# Nanobody variants against an HMA domain-containing protein

The target is an HMA domain-containing protein from Alphaproteobacteria.

Target sequence: MTTFSIPEMSCGHCKAKIEDAVMDADEGAVIAFDMDAREVEIDSTLDTAALADAIKAAGYETRLKT

Starting nanobody, numbered sequentially along the chain: QVQLVESGGALVQPGGSLRLSCAASGFTFSSARFRWYRQAPGKEREWVAYIASVRGYTSYEDSVKGRFTISRDDARNTVYLQMNSLKPEDTAVYYCAKDNRKYGGGHTYSWGQGTQVTVSS

The predicted pose of the binder on its target:
């Protein structure tokens, strides 16, 4: 379970783009969005770096939240 | 040939309910991921709901969360959108979309023709 802060995630369009990017990397992923906190929690078989790379490739900077 | 055919759109009163259907053919339904989009006149097409191919994952645009439910019936090759507590702002053409994500490529979608939902007193 990995949580990222994504400060530029501000709208439903952002959610869809991030969701598509994560699902392309791991179609078995489960994602919980918190739009107020600009955070995403991801349950995936991929490690943190792979998830961060997928989100960055979709155009969003990420910061790992521990 | 991928085909998506939406149905179930109607004129309904505020507070009413509708169930939209998306009949799919031309691909392996059980491995496909689907979205519902909608487009009101003069506005951009907006994402409404998502259903994954595995683990029962679903997600929703914030304004419909708690009111709309996306589901799939793999035996009938059909995706559904149950719409409850309908509001005038839900008035739009609703589109079913299949994710055509190719290995290592960018995203494209196959679209249905749309079905009109009108919420008006």
């Amino acid at each position: 379970m990995t949580t990222f802060s994504i400060p530029e995630m501000s709208c439903g369009h952002c959610k869809a783009k991030i969701e598509d990017a994560v699902m392309d990397a791991d179609e078995g992923a489960v994602i919980a969005f918190d739009m107020d906190a600009r955070e995403v929690e991801i349950d995936s078989t991929l490690d943190t770096a792979a998830l961060a790379d997928a989100i960055k490739a979709a155009g969003y900077e990420t910061r790992l939240k521990t | 040939q991928v085909q998506l055919v939406e149905s179930g759109g109607a004129l309904v009163q505020p507070g009413g309910s509708l169930r939209l259907s998306c009949a799919a053919s031309g691909f392996t339904f059980s491995s496909a991921r689907f979205r519902w989009y909608r487009q009101a006149p003069g506005k951009e097409r907006e994402w409404v709901a998502y259903i994954a191919s595995v683990r029962g994952y679903t997600s929703y645009e914030d304004s419909v969360k708690g009111r709309f439910t996306i589901s799939r019936d793999d035996a009938r090759n059909t995706v559904y959108l149950q719409m409850n507590s309908l509001k005038p702002e839900d008035t739009a053409v609703y589109y079913c979309a299949k994710d055509n994500r190719k290995y290592g490529g960018g995203h494209t979608y196959s679209w249905g023709q749309g079905t009109q939902v009108t919420v008006s007193s």

Every structure and outcome here reflects a computed picture of the interface, and none comes from a laboratory measurement.

Variant 1. Arg35Asn edits CDR1 of the starting design, the first baseline. The arginine forms salt bridges with target Glu19 and Asp20, rests against Ala16 and hydrogen-bonds to its backbone. Compared with the baseline, the edit produces far looser predicted binding. No reliable pose emerges, probably because asparagine is uncharged and too short to reach across these carboxylates. Arg35 stays.

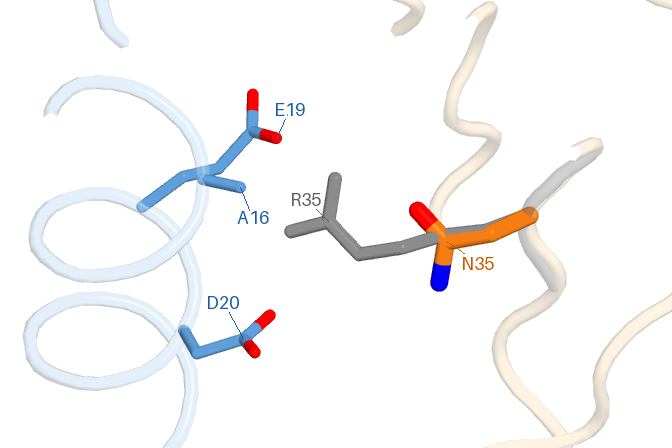
Arg35Asn laid onto the baseline pose, with the old side chain in gray, the new one in orange and target Ala16, Glu19 and Asp20 in blue. The close-ups each come from a single predicted structure, whose polar contacts are dashed; some don't hold up in repeat predictions, and the text doesn't count them.

Variant 2. Arg33Asp changes a CDR1 residue that pairs with target Asp24, lies against Met23 and hydrogen-bonds to that residue's backbone. Owing to this edit, the modelled complex weakens greatly. The binder cannot be placed with confidence, plausibly because attraction to target Asp24 turns into repulsion. Arg33 is kept.

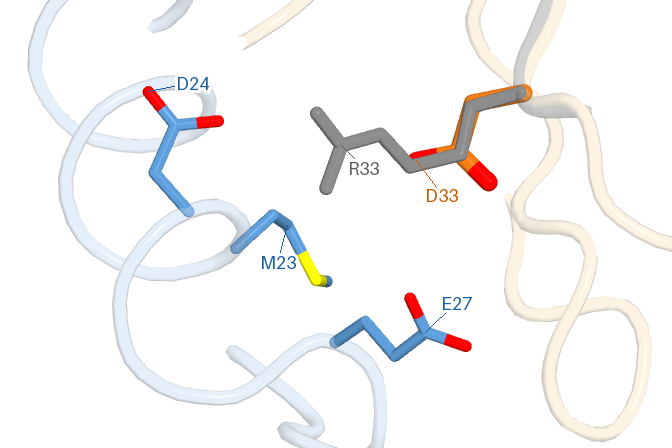
Arg33Asp overlaid on the baseline pose, with target Met23, Asp24 and Glu27.

Variant 3. Val54Lys in CDR2 comes with His107Arg in CDR3. The valine touches target Gly28, while the histidine leans on target Asp20 and hydrogen-bonds to Asp24. Bearing both substitutions, the binder is predicted to bind more strongly. Lys54 contacts target Glu27 as well as Gly28. Arg107 forms salt bridges with target Asp20 and Asp24, keeps the packing against Asp20 and hydrogen-bonds to its backbone. Added positive charge likely suits this acidic surface, although the gain cannot be assigned to either edit alone. Both enter the baseline.

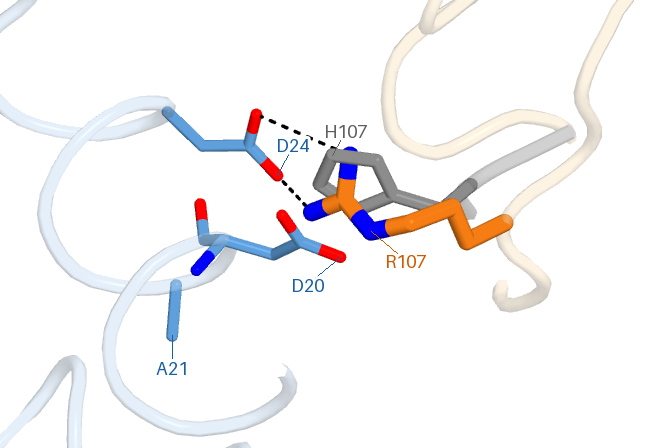
His107Arg beside target Asp20, Ala21 and Asp24.

Variant 4. Arg55Tyr replaces a CDR2 arginine that forms a salt bridge with target Asp43, lies along Gly28 and Val30, and hydrogen-bonds to the Gly28 backbone. Relative to the baseline, the edit gives much looser computed binding. The pose becomes uncertain, perhaps because a rigid, neutral ring cannot link the target's loop backbone to its strand carboxylate. Arg55 remains.

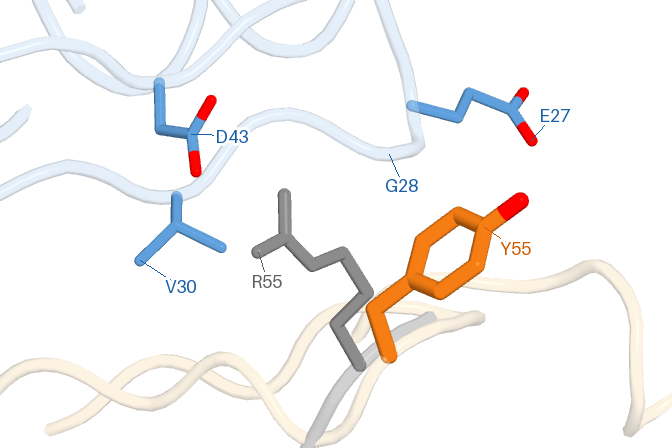
Arg55Tyr with target Glu27, Gly28, Val30 and Asp43.

Variant 5. Ser59Asn alters a CDR2 residue that hydrogen-bonds to target Glu19. With this edit, the complex is predicted to hold about as well as before. Asn59 preserves the hydrogen bond and also touches target Phe33. Either small polar side chain seems able to serve here, and the added contact brings no evident benefit. The baseline keeps Ser59.

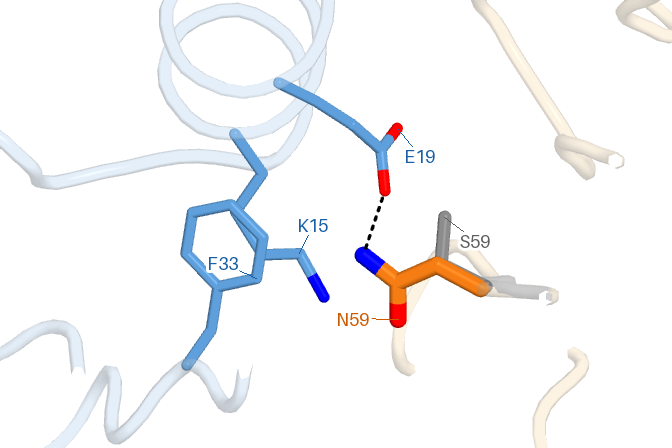
Ser59Asn near target Lys15, Glu19 and Phe33.

Variant 6. Tyr57Phe edits a CDR2 tyrosine that hydrogen-bonds to target Glu19 and nestles among Glu19, Met23, Val30 and Ile31. Carrying phenylalanine, the binder is expected to bind far less strongly. It has no dependable pose, although only the hydroxyl is gone. This suggests that the hydrogen bond to target Glu19 matters greatly and that the ring alone is not enough. Tyr57 is retained.

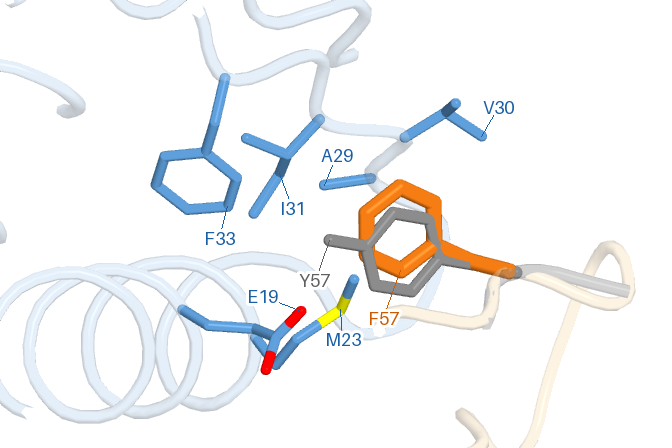
Tyr57Phe laid onto the baseline pose, among target Glu19, Met23, Val30 and Ile31.

Variant 7. Lys54Asn and Tyr57Asp are made together in CDR2. The lysine touches target Glu27 and Gly28, and the tyrosine bonds to target Glu19 while covering Met23, Val30 and Ile31. Against the baseline, the pair produces far looser predicted binding. No clear binding mode is found. Aspartate would give up the ring's packing and bring a like charge near target Glu19, a plausible cause, but the effects of the two edits cannot be separated. Neither is kept.

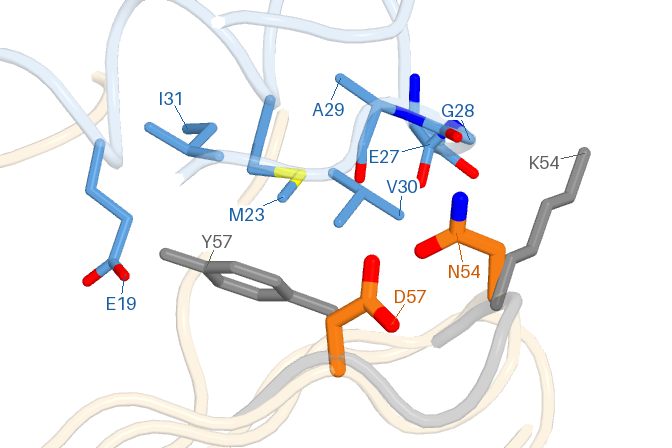
Lys54Asn and Tyr57Asp overlaid on the baseline pose, with target Glu19, Met23, Glu27, Gly28 and Val30.

Variant 8. Arg33Tyr and Arg35Phe put aromatic rings in CDR1, where Arg33 pairs with target Asp24 and Arg35 with target Glu19 and Asp20. Owing to these edits, the computed complex weakens sharply. Its geometry is left unresolved. Rings supply bulk, but presumably cannot replace positive charge along the target's acidic helix. The share of each edit is unknown, and both arginines stay.

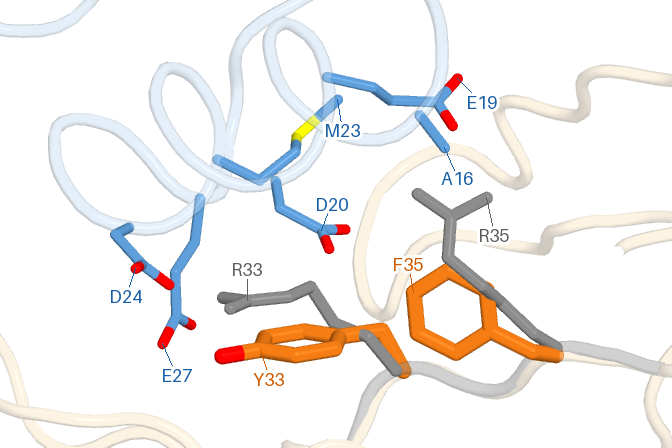
Arg33Tyr and Arg35Phe laid onto the baseline pose, along target Ala16, Glu19, Asp20, Met23 and Asp24.

Variant 9. Arg55Ile changes the binder residue that links target Asp43 to Gly28 and Val30. Bearing isoleucine, the binder is predicted to hold the target much less strongly. No trustworthy pose results. Isoleucine could in principle pack against target Val30, but like tyrosine it offers no charge to Asp43, so arginine's polar tip appears to be what this position needs. The baseline is unchanged.

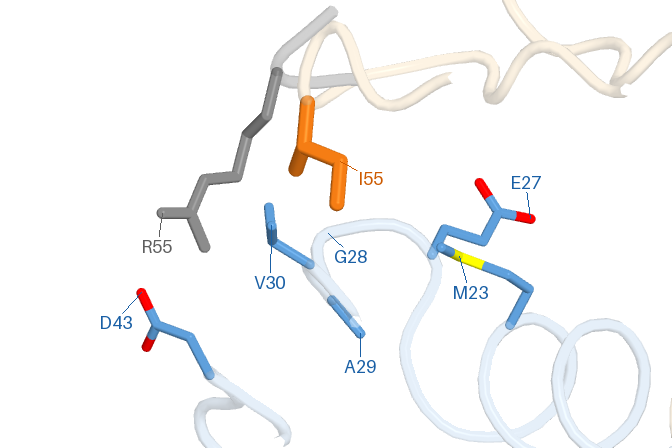
Arg55Ile overlaid on the baseline pose, near target Gly28, Val30 and Asp43.

Variant 10. Tyr50Lys replaces a CDR2 ring that rests on target Glu19 and Met23. Compared with the baseline, the edit yields far looser modelled binding. The binder's placement is unreliable. Although lysine could complement target Glu19, this position probably depends on a broad packing surface that a thin, flexible chain does not provide. Tyr50 stays.

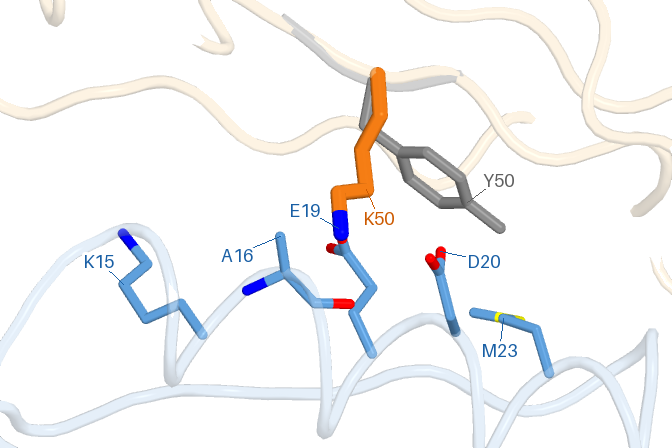
Tyr50Lys laid onto the baseline pose, facing target Glu19, Asp20 and Met23.

Variant 11. Arg35Phe is now made alone, at the binder position that engages target Ala16, Glu19 and Asp20. As a result of the edit, the predicted complex weakens greatly. No convincing pose remains, so this edit is damaging even without Arg33Tyr. Since neither a small amide nor a large ring substitutes, the likely requirement is positive charge with long reach. Arg35 is kept.

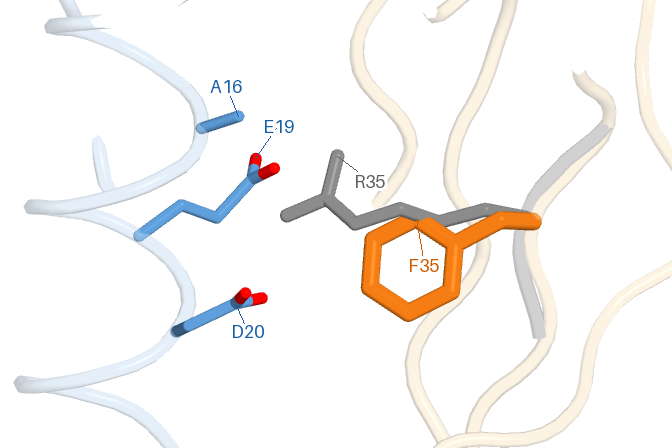
Arg35Phe overlaid on the baseline pose, with target Ala16, Glu19 and Asp20.

Variant 12. Tyr109Lys edits a CDR3 residue that hydrogen-bonds to target Asp20. With lysine there, the binder is expected to bind far less strongly. The complex has no well-defined arrangement. The contacts do not explain this, since lysine could also pair with aspartate, though the ring may help to shape CDR3. Tyr109 remains.

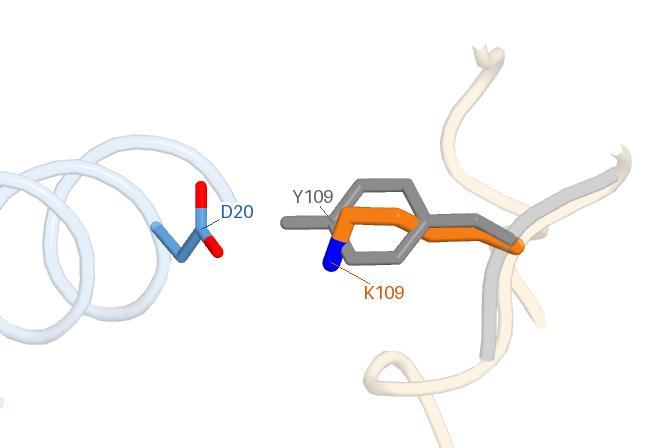
Tyr109Lys laid onto the baseline pose, beside target Asp20.

Variant 13. Arg107Gly changes the CDR3 residue that forms salt bridges with target Asp20 and Asp24 and bonds to the Asp20 backbone. Set against the baseline, the edit produces much looser predicted binding. The pose is no longer credible. Glycine has no side chain to offer these acids and may loosen the loop, and the loss of charge may leave the binder's own Asp99 less well compensated. Arg107 is retained.

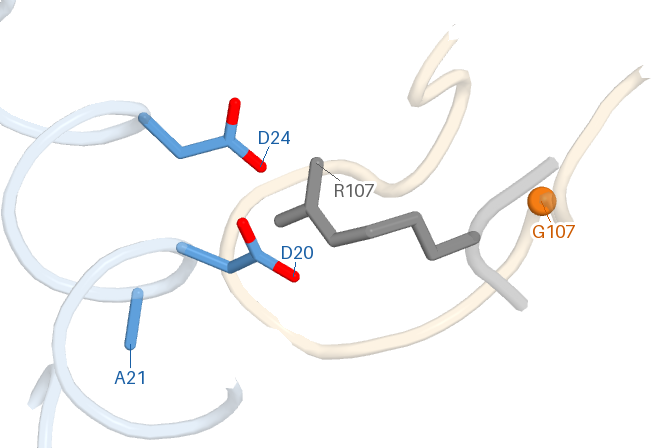
Arg107Gly with target Asp20, Ala21 and Asp24.

Variant 14. Asp99Arg reverses the charge of a CDR3 residue lying close to target Asp20 and Asp24. Owing to this edit, the modelled complex strengthens. Arg99 forms salt bridges with those aspartates and lies against Asp20, so the gain probably comes from turning repulsion into attraction. Elsewhere, binder Lys54 gains a salt bridge with target Glu27, and framework Trp47 now touches target Ala16 and hydrogen-bonds to the Gly12 backbone. Binder Arg107 releases target Asp20 but holds Asp24, and binder Arg55 stops packing against target Gly28. This variant becomes the baseline.

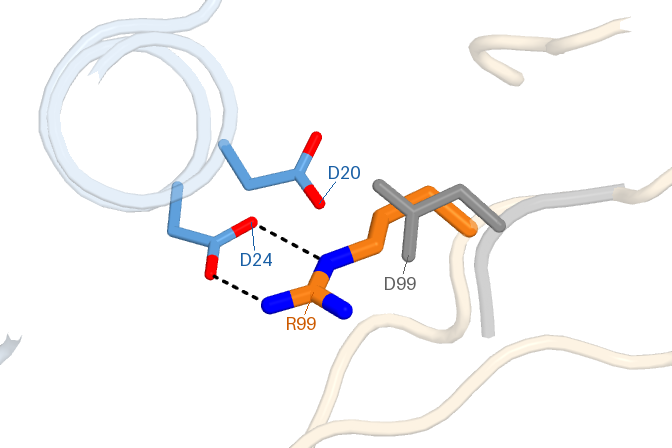
Asp99Arg facing target Asp20 and Asp24.

Variant 15. Tyr57Arg replaces the binder ring that bonds to target Glu19 and covers Met23, Val30 and Ile31. Bearing this substitution, the binder is computed to bind far less strongly. It settles into no reliable pose. Arginine could attract target Glu19, but likely fits the neighbouring nonpolar patch poorly. Taken with phenylalanine, it points to a need for both ring and hydroxyl. Tyr57 stays.

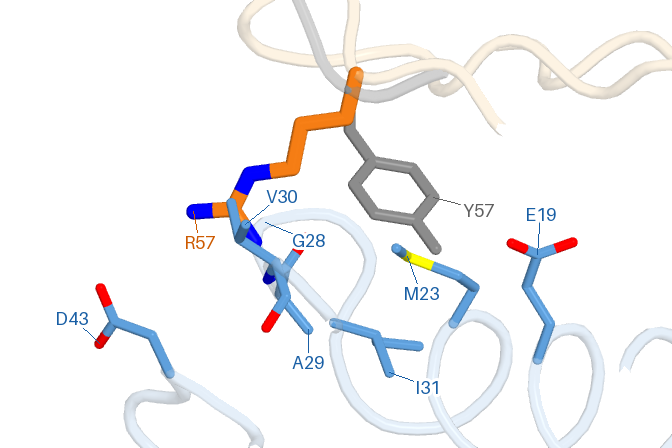
Tyr57Arg overlaid on the baseline pose, among target Glu19, Met23, Val30 and Ile31.

Variant 16. Arg99Tyr and Arg107Gly are combined in CDR3, where Arg99 pairs with target Asp20 and Asp24, and Arg107 with target Asp24. Compared with the baseline, the edits produce looser predicted binding. Tyr99 lies against these aspartates and hydrogen-bonds to Asp24, while Gly107 makes no lasting contact. Binder Arg101 meets target Asp24 and bonds to its backbone, binder Arg55 again rests on target Gly28, and binder Arg33 loses its hydrogen bond to target Met23. The lost salt bridges are the likely cost. A pose survives here, unlike in variant 13, which differs only in having Asp99, so a neutral residue seems better tolerated there than an acid. Neither edit is kept.

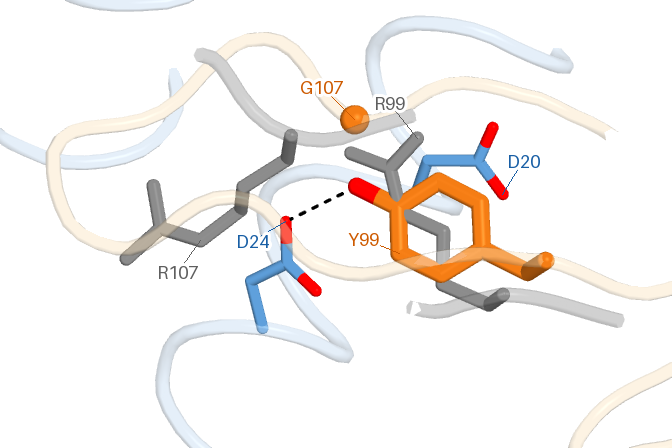
Arg99Tyr and Arg107Gly beside target Asp20 and Asp24.

Variant 17. Tyr50His and Tyr57Phe alter CDR2 rings that both lie on target Glu19 and Met23, with Tyr57 also hydrogen-bonding to that glutamate. With these edits, the predicted complex weakens greatly. Its arrangement is uncertain. Tyr57Phe alone causes a large loss on an earlier baseline and may suffice here, so little can be concluded about His50. Both tyrosines remain.

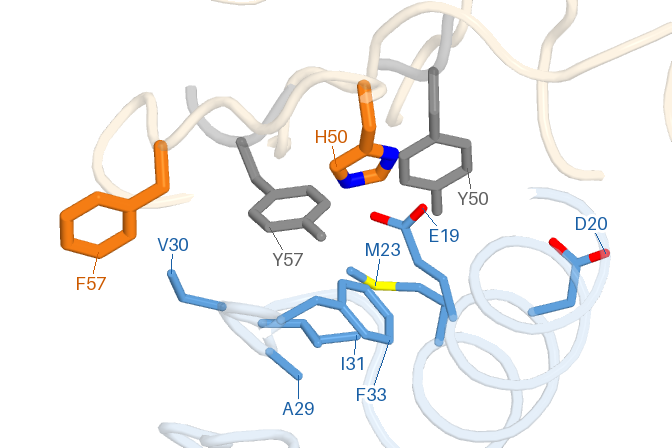
Tyr50His and Tyr57Phe with target Glu19, Met23, Val30 and Ile31.

Variant 18. Arg33Lys and Tyr50Lys change binder residues that both touch target Met23, the arginine also pairing with target Asp24 and the tyrosine resting on target Glu19. Bearing both lysines, the binder is expected to bind much less strongly. No dependable pose is obtained. Tyr50Lys could account for this, as in variant 10, which leaves open whether lysine can stand in for Arg33. The baseline is unchanged.

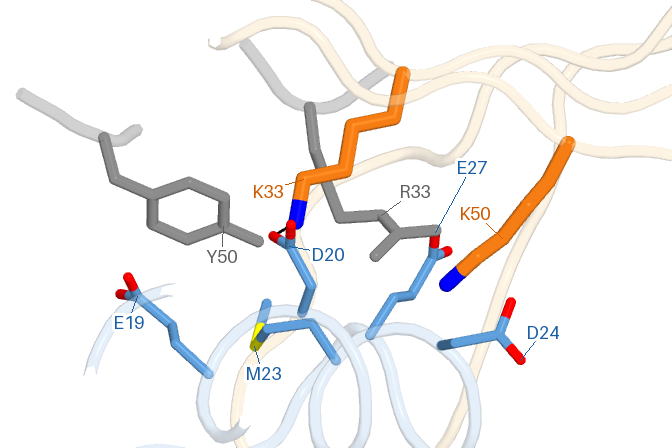
Arg33Lys and Tyr50Lys laid onto the baseline pose, near target Glu19, Met23 and Asp24.

The best design of the series is variant 14, which carries Val54Lys, Asp99Arg and His107Arg. It is predicted to bind far better than the starting design, and its interface is modelled with moderate confidence.

Final sequence: QVQLVESGGALVQPGGSLRLSCAASGFTFSSARFRWYRQAPGKEREWVAYIASKRGYTSYEDSVKGRFTISRDDARNTVYLQMNSLKPEDTAVYYCAKRNRKYGGGRTYSWGQGTQVTVSS

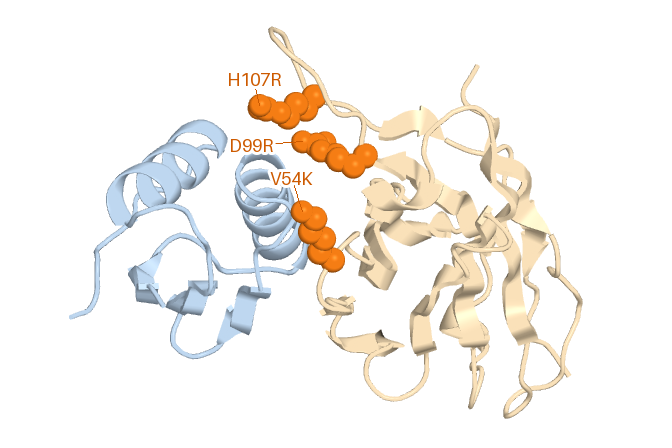
The whole final complex, with the target in pale blue, the binder in pale orange and the side chains that differ from the start as orange spheres.

Against this target, the predictions favor long, positively charged side chains facing the acidic helix that carries Glu19, Asp20 and Asp24. Binder Arg33 and Arg35 supply them from CDR1, and Arg99 and Arg107 from CDR3. Beyond the helix, binder Arg55 reaches target Asp43 and the Gly28 backbone. Binder Lys54 complements target Glu27, although its separate contribution is untested.

The predictions also favor tyrosines among these charges. Binder Tyr50 and Tyr57 cover target Met23, with Tyr57 extending over target Val30 and Ile31 and offering its hydroxyl to Glu19. Binder Tyr109 hydrogen-bonds to target Asp20. Binder position 59 accepts either serine or asparagine as a partner for target Glu19.

The changes to avoid, by the same predictions, are acidic residues opposite the helix, neutral replacements for the salt-bridging arginines, and removal of the binder's Tyr57 hydroxyl. Positive charge is favored only in the right places: lysine at binder position 50 or 109, or arginine at 57, greatly weakens modelled binding despite the nearby target acids.